Biochemist: How does an antibody grip a surface where greasy side chains sit among charges and exposed backbone, when every polar group it buries needs a substitute for water? Our target is anthranilate phosphoribosyltransferase from an unclassified Shewanella, possibly just one domain of it.

The target sequence is: MTELILDGMTINERLFTLGLMEKFDCAIREHDREVAVSLLVKAKLTEAQASETVAVIFQNSEKYGF

The starting antibody Fv is: VH: QVQLQESGPGLVKPSETLSLTCTVSGGSISSRDYAWGWIRQPPGKGLEWIGSILYNGRTYYNPSLKSRVTISVDTSKNQFSLKMNSMTAADTAVYYCARQYLEYVGEDLLLPFSYLDYWGQGTLVTVSS VL: QSALTQPPSVSGAPGQRVAISCTGSSADIFARRNVHWYQQLPRTAPKLLIYGNSERPSGVPDRFSGSQSGTSASLVITGLQPEDEADYFCQSLIVYRNITVFGTGTKVTVL

Backbone model:
């Protein structure tokens, strides 16, 4: 059930569905890489994918709305 | 240069189904960088997004229209289509197709940008008894 | 349905500055997103004017500029010219559902 809900969703859709969006935004704005990565792993990214995503956001924060 | 062209009937009877096709030239409809959207504009009024289809067949629809809209793609003809059931006079509008640019982060779709960079010229659809 | 609110009309003389606001109804609507702007000349299709809040596509004059702060975005036209008389629409994305939302539209009149 949980896996079917997230399948095919974007990262933003997953974070919203899991109620993690505010926590993720806060972690990014505070530059808390460890927490941001852990939240993406809860959203079913691998640790490698989560680390890459957070790194890209930190390099381009204005582009992604942070 | 990418170009989009709408085609279909200009007149639809009430309660019938609108069927429009958008032909894409100068670029591939199968690119993962783009979604393909339908937008309408009643005469003298604003723009209303109807829905979009991604390269993988996933669709997103305006919630107010979702129950009567189907968007599909025909990659062999480089076309995408709109089907809208149960047409009424309120559905009289110019219908546009457009290419919607998408932004990825890694292999996942983050969608921080989603803008419509190429538009068709539009086709007027009148719903008249 | 969610909408982005714009003033119905603004006007200015040639050479003047006009500004068009685009306001979302809540922070959730504007969270993590960029605002885009379209120009629609009379009886023509909309054309992308500004993307990513402030970026100009090739061919768009630098007298068009955009910005975004909080729940509001702005399009500014300096050095207003007669050919700028058009309808202008903002657009954004509700990122949690991938829903495209247009603003209500603003008619710019050149006096």
């Amino acid at each position: 059930m949980t896996e079917l809900i997230l399948d095919g969703m974007t990262i933003n859709e997953r974070l919203f569905t899991l109620g993690l969006m505010e926590k993720f935004d806060c972690a990014i704005r505070e530059h808390d890489r460890e927490v941001a990565v852990s939240l993406l792993v809860k959203a079913k990214l691998t640790e490698a994918q989560a680390s890459e995503t957070v790194a890209v956001i930190f390099q381009n924060s204005e582009k992604y709305g942070f | 240069q990418v170009q989009l062209q709408e085609s279909g009937p200009g007149l639809v009877k009430p309660s019938e189904t609108l069927s429009l096709t958008c032909t894409v030239s100068g670029g591939s409809i199968s690119s993962r960088d783009y979604a393909w959207g339908w937008i309408r504009q009643p005469p003298g009024k604003g723009l209303e997004w109807i829905g979009s289809i991604l390269y993988n067949g996933r669709t997103y629809y305006n919630p107010s229209l979702k129950s009567r809209v189907t968007i599909s793609v025909d990659t062999s003809k480089n076309q995408f289509s709109l089907k809208m059931n149960s047409m009424t006079a309120a559905d009289t509008a110019v219908y546009y197709c457009a290419r919607q640019y998408l932004e990825y982060v890694g292999e996942d779709l983050l969608l921080p940008f989603s803008y419509l960079d190429y538009w068709g010229q539009g086709t007027l659809v009148t719903v008249s008894s | 349905q969610s909408a982005l609110t714009q003033p119905p009309s603004v006007s200015g003389a040639p050479g003047q500055r006009v500004a068009i606001s685009c306001t979302g109804s809540s922070a959730d609507i504007f969270a993590r997103r960029n605002v885009h702007w379209y120009q629609q000349l009379p009886r023509t299709a909309p054309k992308l004017l500004i993307y990513g809040n402030s970026e100009r596509p090739s061919g768009v004059p630098d007298r068009f500029s955009g910005s975004q702060s909080g729940t509001s975005a702005s399009l500014v036209i300096t050095g207003l010219q007669p050919e700028d008389e058009a309808d202008y629409f903002c657009q954004s994305l509700i990122v949690y559902r991938n829903i495209t939302v247009f603003g209500t539209g603003t008619k710019v009149t050149v006096l």

Structural biologist: Every structure and binding effect here is computed, with no measurement behind it. Numbering runs sequentially along each chain, without an antibody scheme. Binder residues are called heavy or light; all others are the target's. The baseline is the best design so far.

Biochemist: What does heavy L109G, in CDR-H3, do?

Structural biologist: The leucine only grazes I11. With glycine, the variant ranks worse and has no reliable pose. So faint a contact hardly explains that, though glycine may loosen the loop.

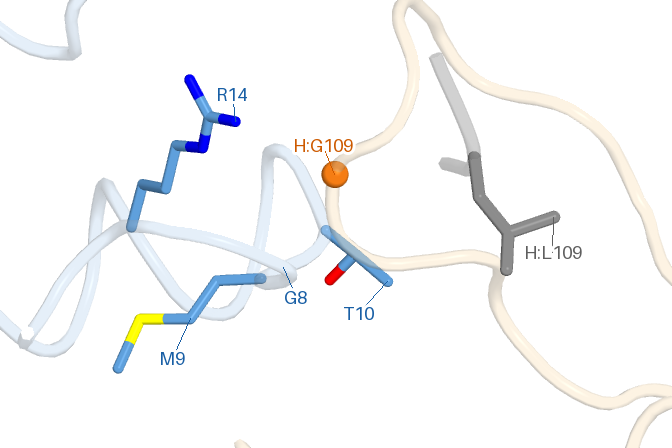
Heavy L109G is overlaid on the earlier pose near G8, M9, T10 and R14, with the old side chain gray, the new residue orange and the target blue. Throughout, dashed lines are the polar contacts of just the one model drawn; the discussion ignores those that don't recur across predictions.

Biochemist: And light Y96L, in CDR-L3?

Structural biologist: The tyrosine rests against F16. The mutation is predicted to destabilize the complex. No trustworthy pose emerges, so a poor fit of branched leucine beside F16 is only a guess.

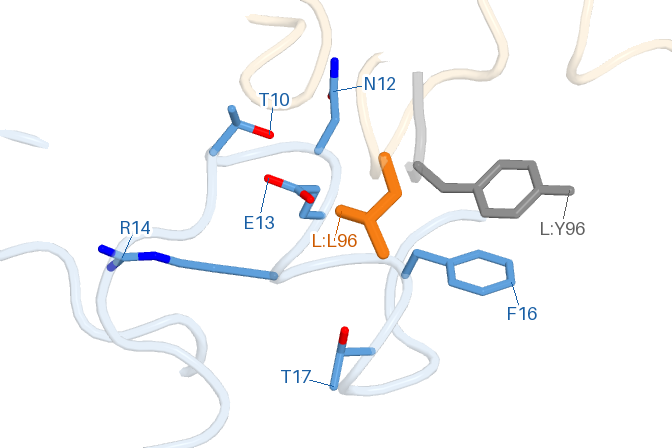
Light Y96L is overlaid on the earlier pose near N12, E13 and F16.

Biochemist: What about light V95A with light R97V, in the same loop?

Structural biologist: The valine lies against N12, and the arginine brushes E13. The pair comes out behind in the prediction, with its placement uncertain. Lost packing on N12 could matter, but either mutation might be responsible.

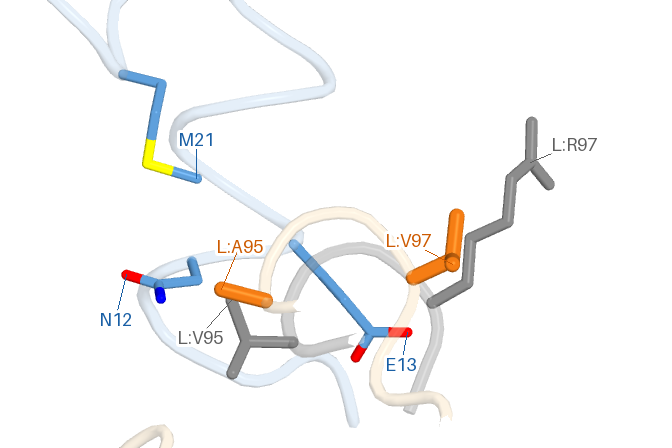
Light V95A and R97V are shown with N12, E13 and M21.

Biochemist: Suppose light V95Y comes with heavy R58G, in CDR-H2?

Structural biologist: That replaces the valine on N12 and an arginine that forms a salt bridge with E13 and a hydrogen bond to the G8 backbone. Predicted affinity is lower, and no dependable pose appears. Removing polar bonds, crowding N12 or both could be the cause.

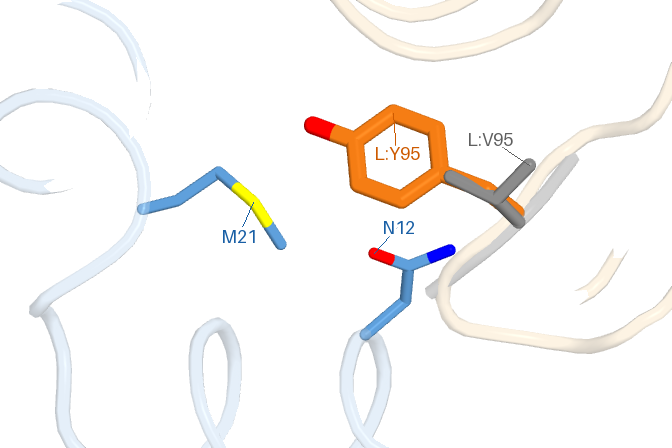
Light V95Y is shown with N12 and M21.

Biochemist: What happens with heavy Y60F, also in CDR-H2?

Structural biologist: The tyrosine hydrogen-bonds to E13. The variant ranks about the same, so the starting design remains the baseline. Phenylalanine lacks the hydroxyl and keeps no steady contact, suggesting that this bond is dispensable here.

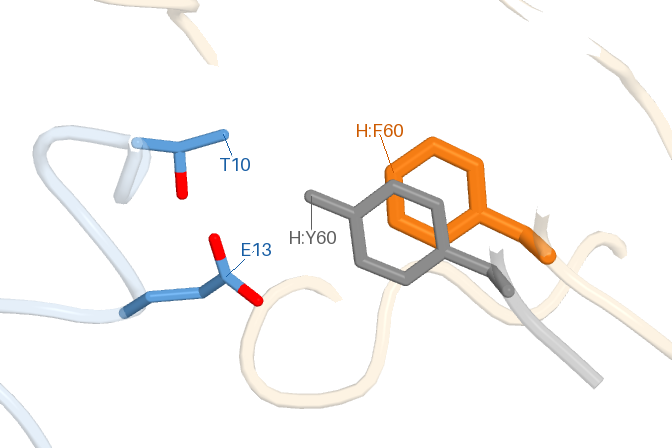
Heavy Y60F appears beside T10 and E13.

Biochemist: How about heavy Y104H, in CDR-H3, with light R97A?

Structural biologist: The tyrosine has no lasting contact, and the arginine just reaches E13. The variant ranks better and becomes the baseline. Neither new residue holds onto the target, so the contacts don't explain the gain.

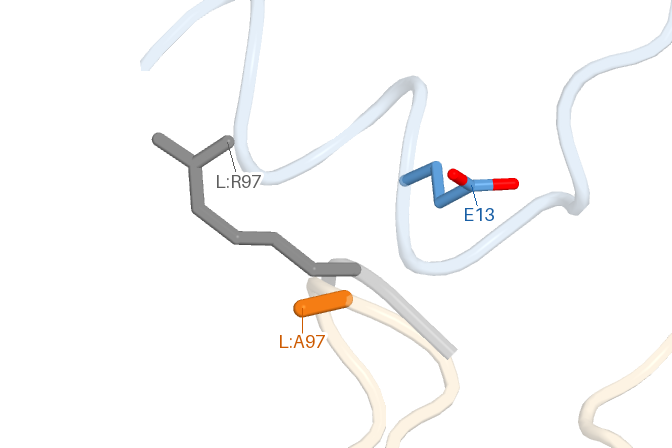
Light R97A is shown with E13.

Biochemist: What about heavy E103L, L110P and P112E together in CDR-H3?

Structural biologist: The old glutamate forms a salt bridge with K63 and both touches and hydrogen-bonds to Y64. The leucine lies on T10 and pairs its backbone with that of I11, while the proline skims N12. The modelled interface improves, and all three carry forward.

Heavy L103 now leans on Y64, heavy P110 preserves its predecessor's contacts, and heavy E112 hydrogen-bonds to N12. Nearby, heavy V105 trades E52 for Y64, heavy D108 meets Q49, and the heavy L111 backbone bonds to T10. The new proline may hold the loop in shape for backbone pairing, but no mutation can be credited alone.

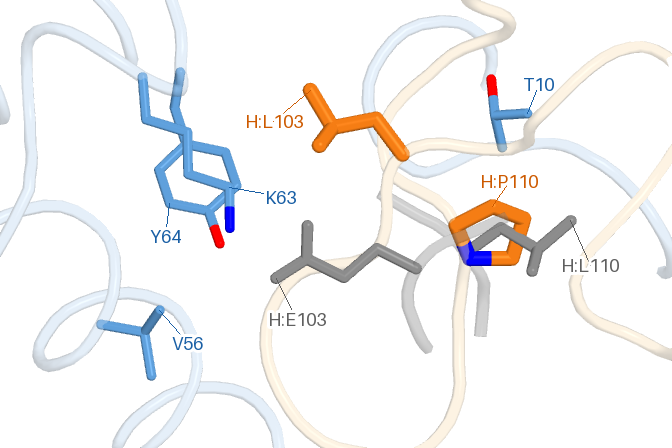
Heavy L110P and E103L appear with T10, V56, K63 and Y64.

Biochemist: And heavy L109I?

Structural biologist: In this baseline, the leucine nestles against I11 and L45. Predicted affinity is higher, and the mutation is kept. Isoleucine retains both contacts and adds R14. Branching nearer the backbone probably fits this patch better, where the arginine's hydrocarbon stem can also offer a packing surface.

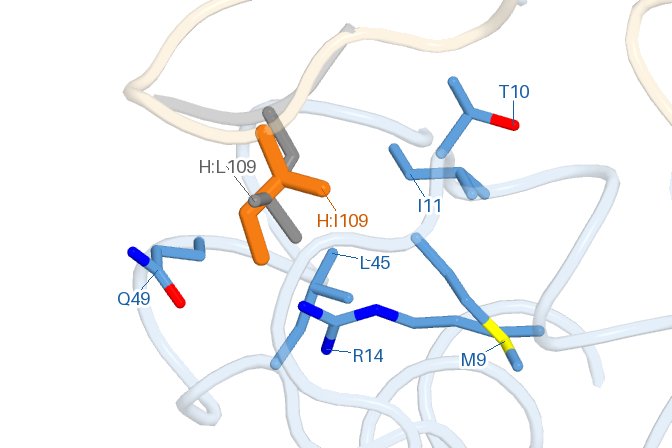
Heavy L109I is shown among T10, I11, R14 and L45.

Biochemist: What does light Y96W do?

Structural biologist: The tyrosine still sits on F16. The variant comes out level in the prediction and is not kept. Tryptophan reaches M21 as well as F16, but the extra surface apparently adds little.

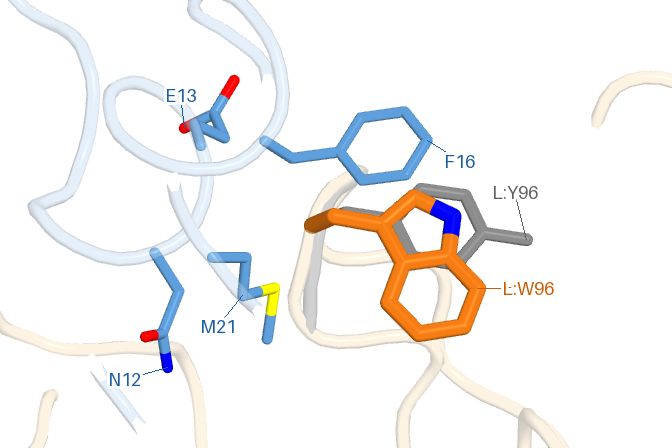
Light Y96W appears with N12, E13, F16 and M21.

Biochemist: How does heavy E107L, in CDR-H3, fare?

Structural biologist: The glutamate lies near E52, another negative charge. Predicted affinity is essentially unchanged, so the baseline stands. Leucine removes that pairing and touches Q49. Perhaps water already screens the repulsion.

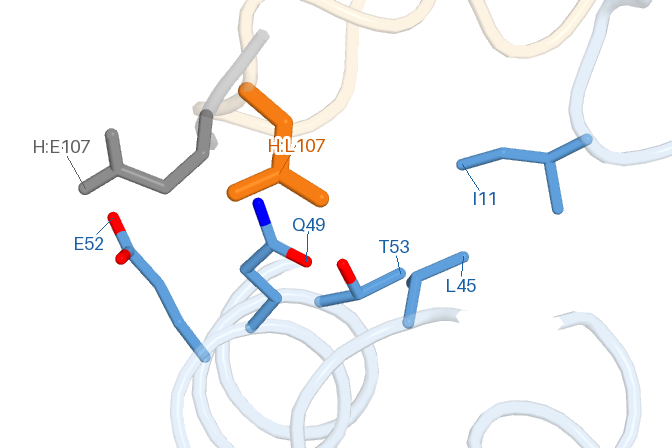
Heavy E107L is shown near Q49, E52 and T53.

Biochemist: And light Y96Q?

Structural biologist: This removes the ring that lies against F16. The variant ranks alongside the baseline, and tyrosine stays. Glutamine also contacts F16, while heavy D108 gains a hydrogen bond to Q49 and light R32 loses contact with G65. A ring thus seems unnecessary here. Leucine's earlier setback may reflect its shape or the different baseline.

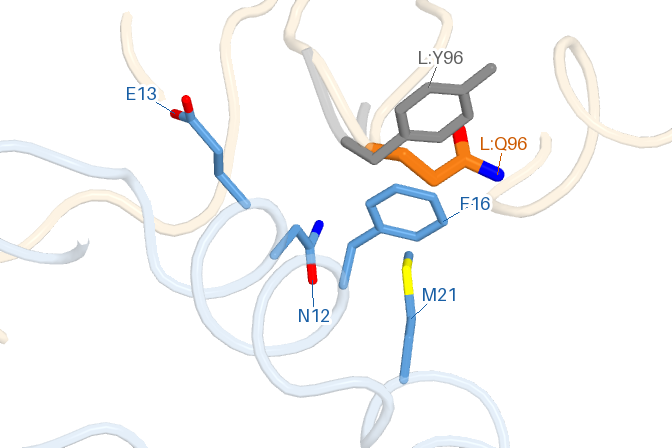
Light Y96Q appears with N12, E13, F16 and M21.

Biochemist: What about heavy H104Y, restoring the starting residue?

Structural biologist: The histidine makes only glancing contact with Y64. The reversal is predicted to stabilize the complex and joins the baseline. Tyrosine touches Y64 just as lightly, but heavy D108 gains a hydrogen bond to Q49, so the effect may run through loop shape. This hints that light R97A drove the earlier paired gain, although the loop has changed since.

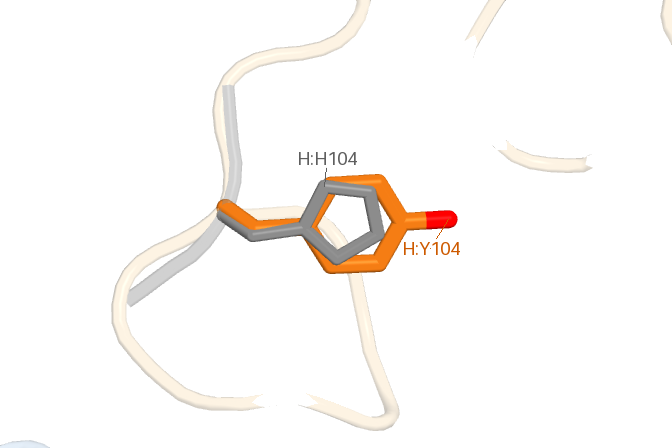
Heavy H104Y is shown with no target residue close enough to draw.

Biochemist: What happens with heavy I109D?

Structural biologist: The isoleucine fits against I11, R14 and L45. The modelled interface deteriorates, so isoleucine stays. Aspartate forms a salt bridge with R14, and heavy D108 gains packing on Q49, but the mutated position loses I11 and L45. Charge pairing apparently cannot replace nonpolar bulk, which fits the glycine result too.

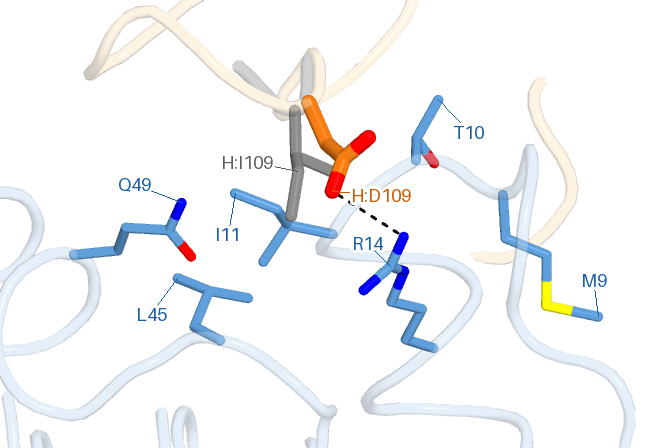
Heavy I109D is shown among I11, R14, L45 and Q49.

Biochemist: And heavy L54H, in CDR-H2?

Structural biologist: The leucine hardly reaches G8. The ranking is about the same, and the baseline holds. Histidine makes no persistent contact, as might be expected at the interface's edge.

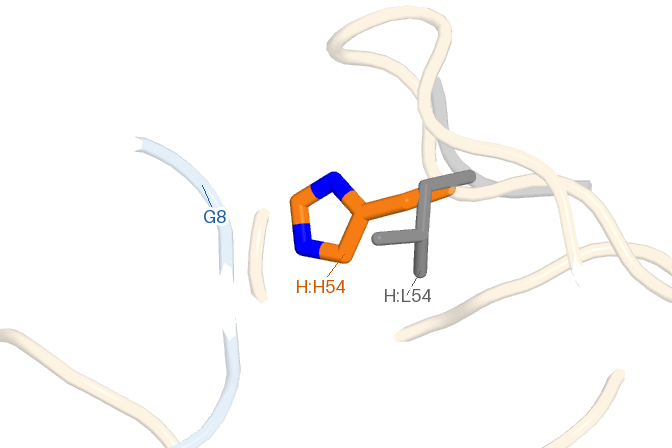
Heavy L54H appears with G8.

Biochemist: What about heavy A35G, E112N and F113P, together with light A31I?

Structural biologist: Heavy A35, in CDR-H1, has no steady contact. In CDR-H3, the glutamate hydrogen-bonds to N12 and the phenylalanine now rests on T10. Light A31, in CDR-L1, grazes G65. The combination comes out ahead in the prediction and becomes the baseline.

Asparagine keeps the N12 bond, proline only brushes T10, glycine has no steady contact, and isoleucine still just grazes G65. Elsewhere, heavy N56 bonds to the G8 backbone, heavy R58 meets M9 and light R32 settles against N12, while the heavy L111 backbone loses its bond to T10. A neutral partner for N12 may be cheaper to bury, or the loops may seat differently, but these effects cannot be separated.

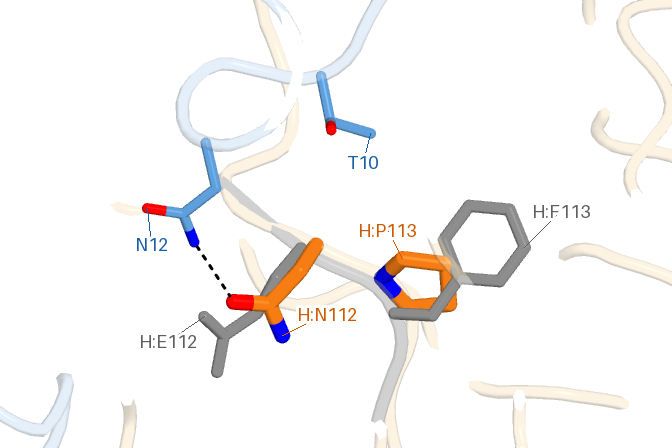
Heavy E112N and F113P are shown with T10 and N12.

Biochemist: Which design is best overall?

Structural biologist: That one, which ranks far better than the start and has a confidently predicted interface. It carries heavy A35G, E103L, L109I, L110P, P112N and F113P, plus light A31I and R97A.

Its sequence is: VH: QVQLQESGPGLVKPSETLSLTCTVSGGSISSRDYGWGWIRQPPGKGLEWIGSILYNGRTYYNPSLKSRVTISVDTSKNQFSLKMNSMTAADTAVYYCARQYLLYVGEDIPLNPSYLDYWGQGTLVTVSS VL: QSALTQPPSVSGAPGQRVAISCTGSSADIFIRRNVHWYQQLPRTAPKLLIYGNSERPSGVPDRFSGSQSGTSASLVITGLQPEDEADYFCQSLIVYANITVFGTGTKVTVL

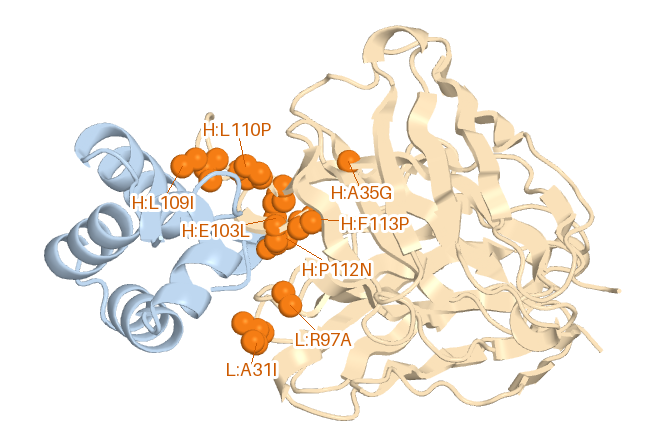
The whole final complex shows the target in pale blue, the binder in pale orange and side chains that differ from the start as orange spheres.

Biochemist: So what does this target want from a binder?

Structural biologist: The predictions favor a CDR-H3 that combines nonpolar packing with backbone pairing. The clearest preference is isoleucine at heavy 109, against I11, R14 and L45. Heavy V105 covers T53, V56 and I57, and joins heavy L103 and L111 around Y64. The backbones of heavy P110 and L111 pair with I11 and N12, and heavy N112 offers N12 a polar partner, though the choices at heavy 103, 110 and 112 are supported only in combinations. Tyrosine is favored over histidine at heavy 104.

Around that loop, light R32 pairs with D25, light V95 rests on N12, and light N98 hydrogen-bonds to T10 and E13. Light 96 covers F16 about equally well with tyrosine, tryptophan or glutamine.

The predictions argue against glycine or aspartate at heavy 109 and leucine at light 96, and more tentatively against replacing light V95 or stripping away heavy R58. They give no clear reward for enlarging the ring beside F16 or removing the like charge near E52.